# Side-chain edits in a minibinder against a Vibrio DUF402 protein

Target, a DUF402 domain-containing protein from Vibrio (possibly a single domain of it): MEINKPERKRERWDTHSFYRTTHHLHLTVSGVGGNMIDVLLVECENGKWFIEDSIGDLLDERVFQPLSKDFIEPKFYDDLNIAEKTACEVAAEHLKVSFHDIYPYFEEE

Starting design, a 68-residue minibinder: EIRIRPRTPIMRDPVTGKPFRNIKIRIRFRDIRIIIYIMIPVENPGEYRIVIKIRIGDERFEFDIIVR

The target site combined a strand surface, including H26, T28, M36, D38 and Y105, with surrounding loops. These loops presented hydrophobic side chains (target W13, I55 and L67), acidic ones (target D57, E107 and E109) and backbone around target G33 and G56. The binder faced them with five strands rich in arginine and lysine.

All structures and outcomes here were predicted by computation, and none was checked by experiment. Each variant was made from the best design so far, called the incumbent, and compared with it. Edits always refer to binder positions and were carried forward only where stated.

## The flank along target I55 and L67

R28->M/R55->L was computed to be unfavorable. Binder R28 had formed a salt bridge with target E52, whereas methionine only grazed target S54. On the fourth strand, leucine preserved the packing of binder R55 against target I55 and L67 but lost its hydrogen bond to the L67 backbone. This suggested that hydrophobic contact supplied only part of what the arginines offered, although either edit could have been responsible.

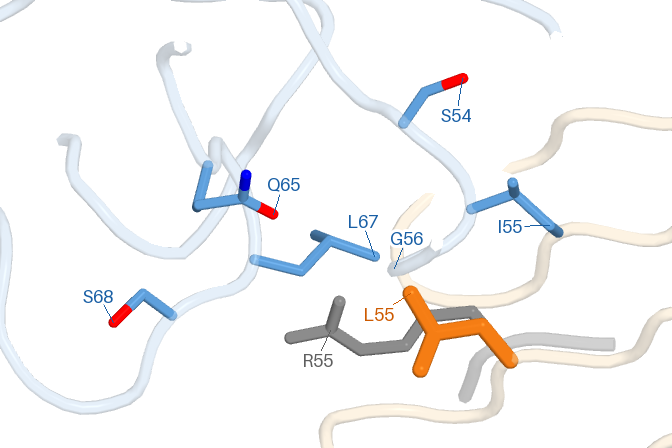
R55->L near target I55 and L67, with the old side chain in gray, the new one in orange and target residues in blue. Throughout, dashed lines are the polar contacts of just the one model drawn; the description keeps to bonds found in a majority of the models.

With R30->V/K53->W, the modelled interface deteriorated sharply, and the binder could no longer be placed reliably. Binder R30 had rested against target W13. Binder K53 had packed on target I55 and D57, formed a salt bridge with D57 and donated a hydrogen bond to the backbone of target M36. A bulky, neutral indole could hardly reproduce that combination, but no dependable new contacts were available to test this reading.

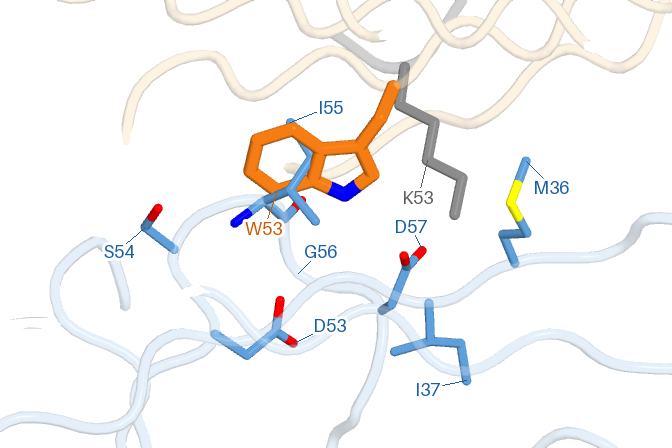
K53->W laid onto the earlier design's pose, near target M36, I55 and D57.

R49->K/R60->W was also computed to be highly unfavorable, leaving the binding mode unresolved. Binder R49 had hydrogen-bonded to target N35 and the G33 backbone, while binder R60 had engaged the target I55 backbone, G56 and the charge of D57. Lysine retained a positive charge with less reach and fewer donor groups, and tryptophan removed the charge altogether. Either change might have mattered.

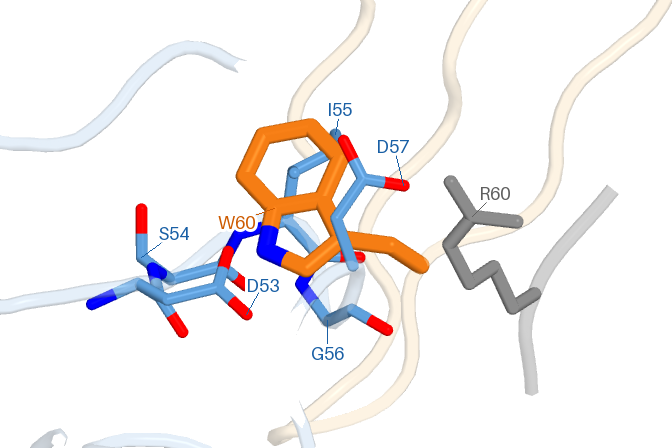
R60->W laid onto the earlier design's pose, beside target I55, G56 and D57.

The modelled interface deteriorated severely after R55->T/G57->Q, again without a trustworthy placement. Threonine was probably too short to span target I55 and L67 as binder R55 had. Binder G57 had only brushed target L67, but glycine permits loop conformations that other residues resist, so glutamine may have imposed a separate structural cost.

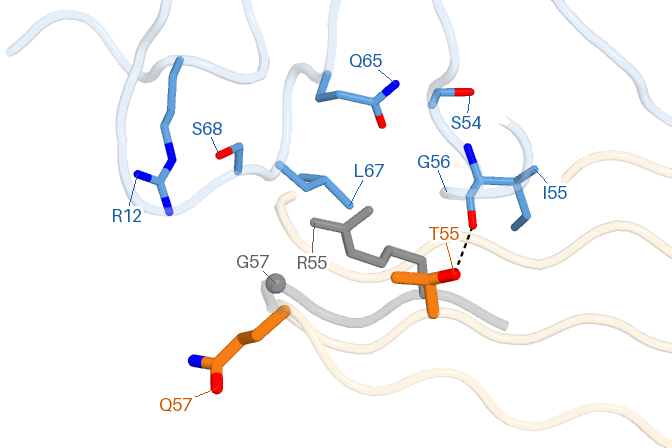
R55->T/G57->Q beside target I55, L67 and S68.

## The first two strands and the central sheet

P9->R/R26->S improved the modelled interface and became the incumbent. Binder P9 had made no persistent target contact, whereas arginine lay against target Y105 and hydrogen-bonded to the backbone of target F106. Serine at binder position 26 gave up packing on target H26 and salt bridges with target D38 and E107. Those interactions were therefore dispensable in this combination. The new reach from the first strand plausibly outweighed their loss, though the edits were not separated.

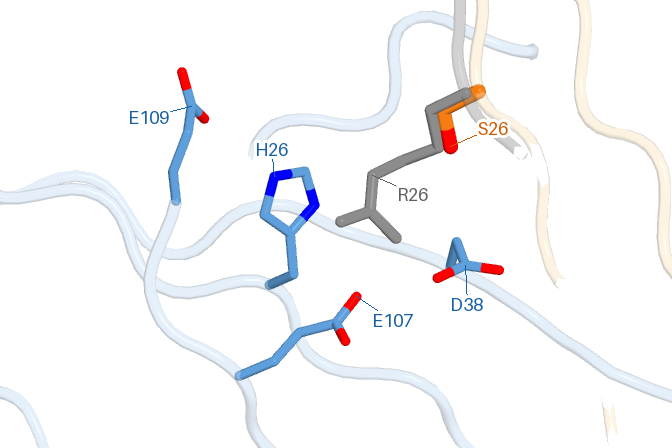
R26->S near target H26, D38 and E107.

For R33->K/K53->F, the computed effect was strongly unfavorable, and no reliable complex emerged. Binder R33 had hydrogen-bonded to target S54 and the W13 backbone while packing on target S54 and L67, an arrangement that lysine might not have spanned. Phenylalanine at binder position 53 offered neither a charge for target D57 nor a donor for the M36 backbone.

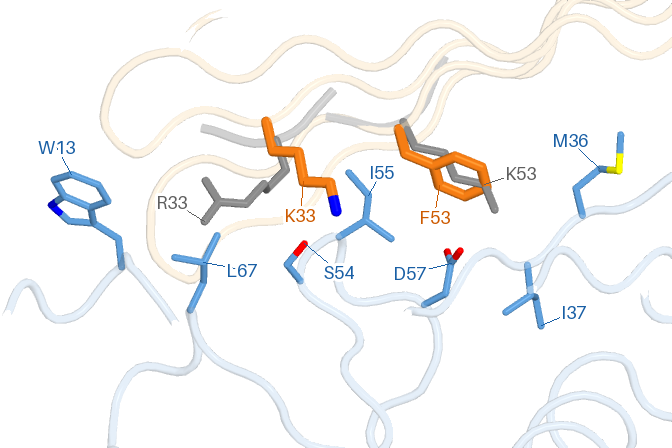
R33->K/K53->F laid onto the earlier design's pose, among target W13, M36, S54, D57 and L67.

A large deterioration of the modelled interface followed R49->Q/I54->N, with the binder's position left uncertain. Glutamine could still donate hydrogen bonds, but perhaps not far enough out to reach target G33 and N35 as binder R49 had. Binder I54 had scarcely met the target. Its replacement by asparagine, a polar residue poorly suited to strands, may instead have disturbed the binder's own sheet.

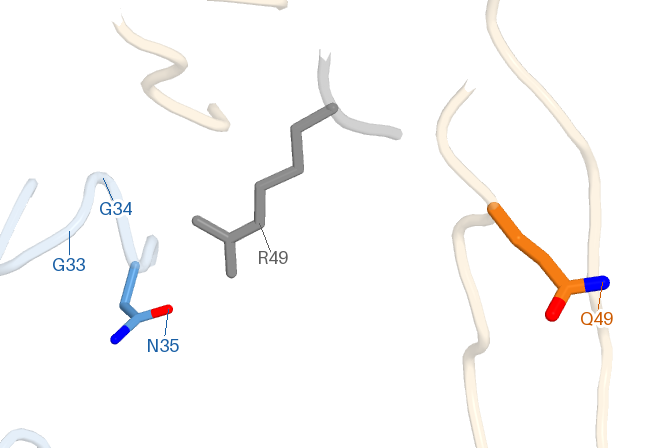
R49->Q laid onto the earlier design's pose, near target G33, G34 and N35.

R9->K/R55->P was computed to be very unfavorable. Lysine at binder position 9 stayed against target Y105 but lost the hydrogen bond to the F106 backbone. Proline at binder position 55 retained packing on target I55 and gave up all contact with L67, from which binder R33 also withdrew. Because proline lacks a backbone amide hydrogen, it may additionally have disrupted the fourth strand.

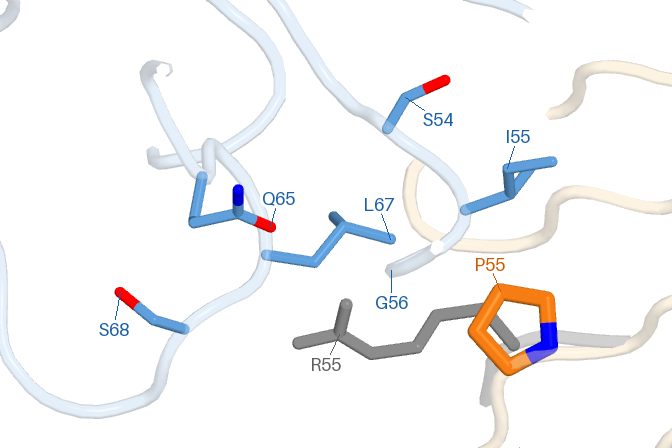
R55->P beside target I55, G56 and L67.

The modelled interface improved with F20->W/N22->L, and this variant replaced the incumbent. Binder F20 had packed on target M36, and the larger tryptophan covered target G34 as well. Glycine leaves backbone exposed, which may have suited the broad, flat ring. Leucine at binder position 22 only skimmed target M36 and Y105, where asparagine had packed on M36. The gain came despite binder R9 losing its hydrogen bond to target F106, and could not be assigned to either edit alone.

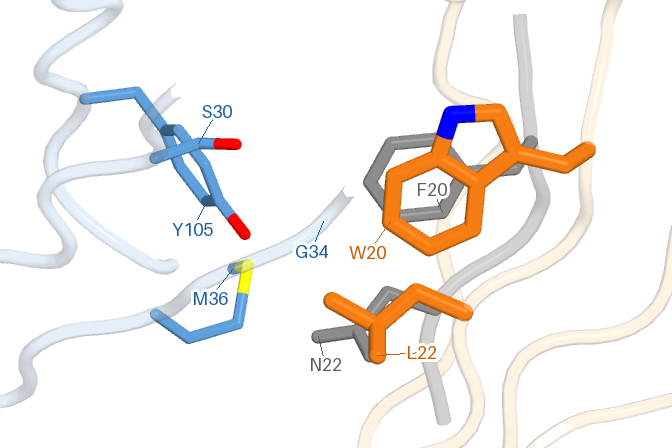
F20->W/N22->L near target G34, M36 and Y105.

## Polar contacts across the site

R33->N/R55->E caused the modelled interface to deteriorate greatly and shifted the binder on the target. Both new side chains packed on target I55, but the arginines' contacts with target S54 and L67 disappeared. Glutamate could not donate a hydrogen bond to the L67 backbone, and it brought negative charge to an already acidic site. More distant contacts also lapsed, including that of binder W20 with target G34.

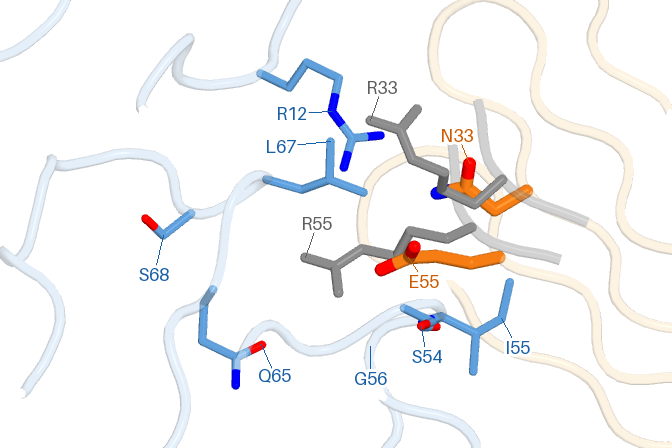
R33->N/R55->E near target S54, I55 and L67.

K24->R/R30->A proved strongly unfavorable in the computation. Binder K24 had hydrogen-bonded to target T28 and formed salt bridges with target D38 and E107. Arginine kept D38 but engaged target H26 in place of T28 and E107, suggesting that geometry mattered here as well as charge. Alanine at binder position 30 lost the packing on target W13, which offered another explanation.

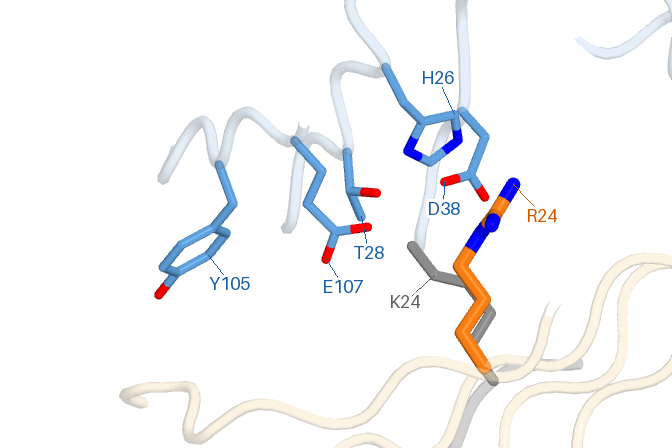
K24->R among target H26, T28, D38 and E107.

After R5->H/R60->H, the modelled interface deteriorated by a wide margin. Histidine at binder position 5 packed on target H26 and E109, without the arginine's salt bridges to E107 and E109. At binder position 60, it kept the hydrogen bond to the target I55 backbone but lost the G56 packing and D57 salt bridge. Being shorter and mostly neutral, histidine appeared to be a poor partner for these acidic loops.

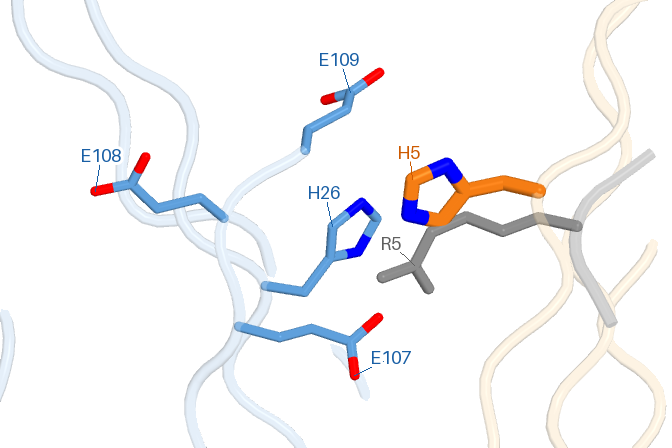
R5->H near target H26, E107 and E109.

Y37->F/R49->N was computed to be unfavorable. Phenylalanine still packed on target M36 but, lacking the hydroxyl of binder Y37, no longer hydrogen-bonded to or packed on target D38. The short asparagine fell out of steady contact, giving up the bonds of binder R49 to target G33 and N35. A binding mode nevertheless remained, so the earlier unresolved complexes could not be blamed simply on the absence of R49.

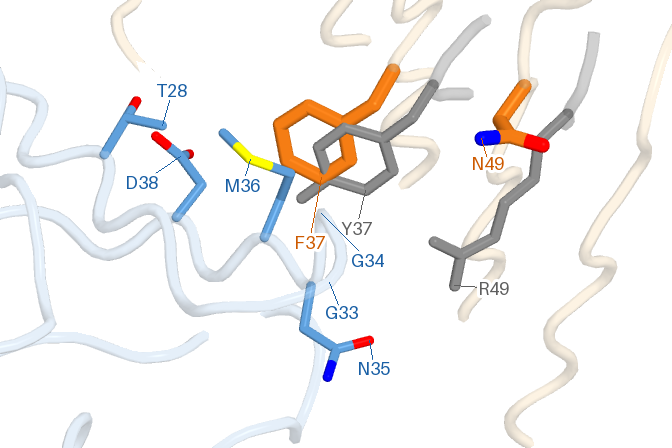
Y37->F/R49->N near target G33, N35, M36 and D38.

With K53->M/R55->E, the modelled interface deteriorated drastically, and no credible placement remained. Methionine resembled binder K53 in shape but lacked the ammonium group that had served target D57 and the M36 backbone. Glutamate again reversed the charge of binder R55, the partner of target I55 and L67. Since an earlier variant containing E55 had retained a shifted pose, losing K53 may have compounded the damage.

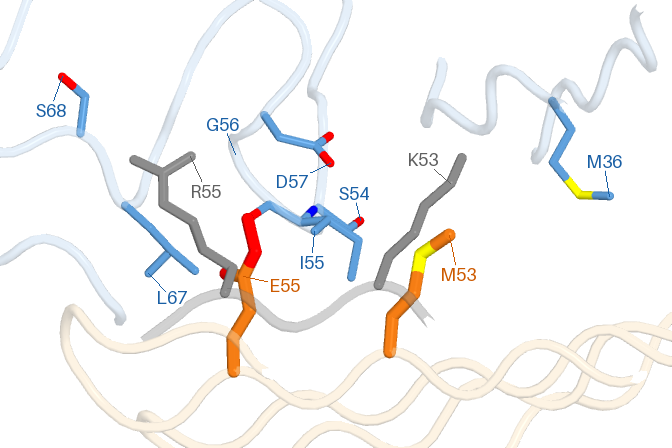
K53->M/R55->E near target M36, I55, D57 and L67.

## The third strand and the site's edges

The computed effect of Y37->R/D58->G was unfavorable. Arginine at binder position 37 maintained packing on target M36 and exchanged the tyrosine's hydrogen bond to D38 for a salt bridge. Meanwhile, binder K24 stopped packing on target D38, hinting at competition for that acid. Glycine at binder position 58 lost the aspartate's packing on target K69 and only grazed L67. The added salt bridge brought no net benefit in this pairing.

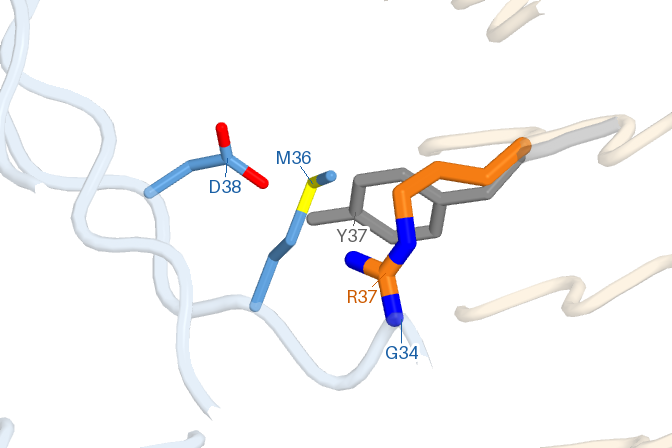
Y37->R beside target M36 and D38.

R5->K/M39->L also led the modelled interface to deteriorate. Lysine packed on target E109 but reproduced neither the contact of binder R5 with target H26 nor its salt bridges to E107 and E109. Leucine at binder position 39 packed on target G34, as methionine had. The contacts thus pointed toward position 5, where arginine's length and broad charged group seemed useful.

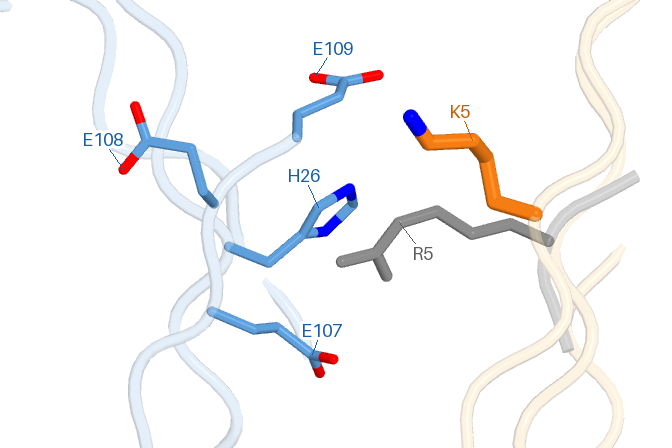
R5->K near target H26, E107 and E109.

M39->H/V42->L was computed to be favorable and became the incumbent. Histidine preserved the methionine's packing on target G34, and neither valine nor leucine at binder position 42 touched the target consistently. Elsewhere, binder R33 and D58 gained hydrogen bonds to the backbones of target W13 and K69, respectively, while binder R28 lost its salt bridge with target E52. Contacts at the edited positions did not explain the improvement.

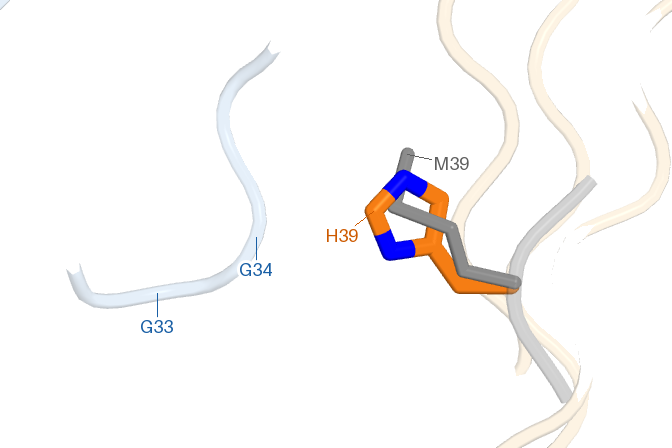
M39->H beside target G33 and G34.

## The complete interface

The best design overall carried P9->R/F20->W/N22->L/R26->S/M39->H/V42->L. Its modelled interface was confidently predicted and greatly improved over that of the starting design.

Final design: EIRIRPRTRIMRDPVTGKPWRLIKISIRFRDIRIIIYIHIPLENPGEYRIVIKIRIGDERFEFDIIVR

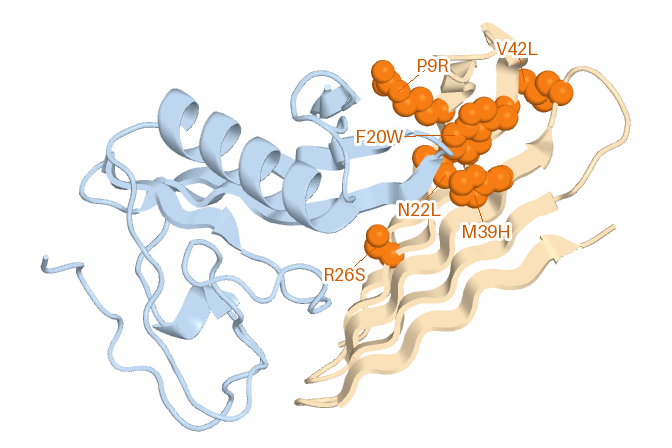
The whole final complex, with the target in pale blue, the binder in pale orange and side chains differing from the start as orange spheres.

Because edits always came in pairs, preferences at individual positions remained inferences. The predictions favored long, positively charged binder side chains that packed along the target and ended in a polar contact. Binder K53 and R60 served target D57 and nearby backbone, R33 and R55 covered target L67, and R49 reached target G33 and N35. Binder K24 linked target T28, D38 and E107, while R5 engaged target H26 and E107.

Over target G34 and M36, the predictions favored aromatic coverage from binder W20 and H39, accompanied by L22 and by Y37, whose hydroxyl reached target D38. Binder R9 suited target Y103 and Y105, and R30 supplied packing against target W13. The salt bridges from binder positions 26 and 28 were not required.

The predictions argued against neutral residues at binder position 53, against shortening or reversing the charge of R55, and against replacing R5 or R60 with histidine. Even exchanges between lysine and arginine appeared only in unfavorable variants, suggesting that this target called for the right reach and hydrogen-bond geometry along with positive charge.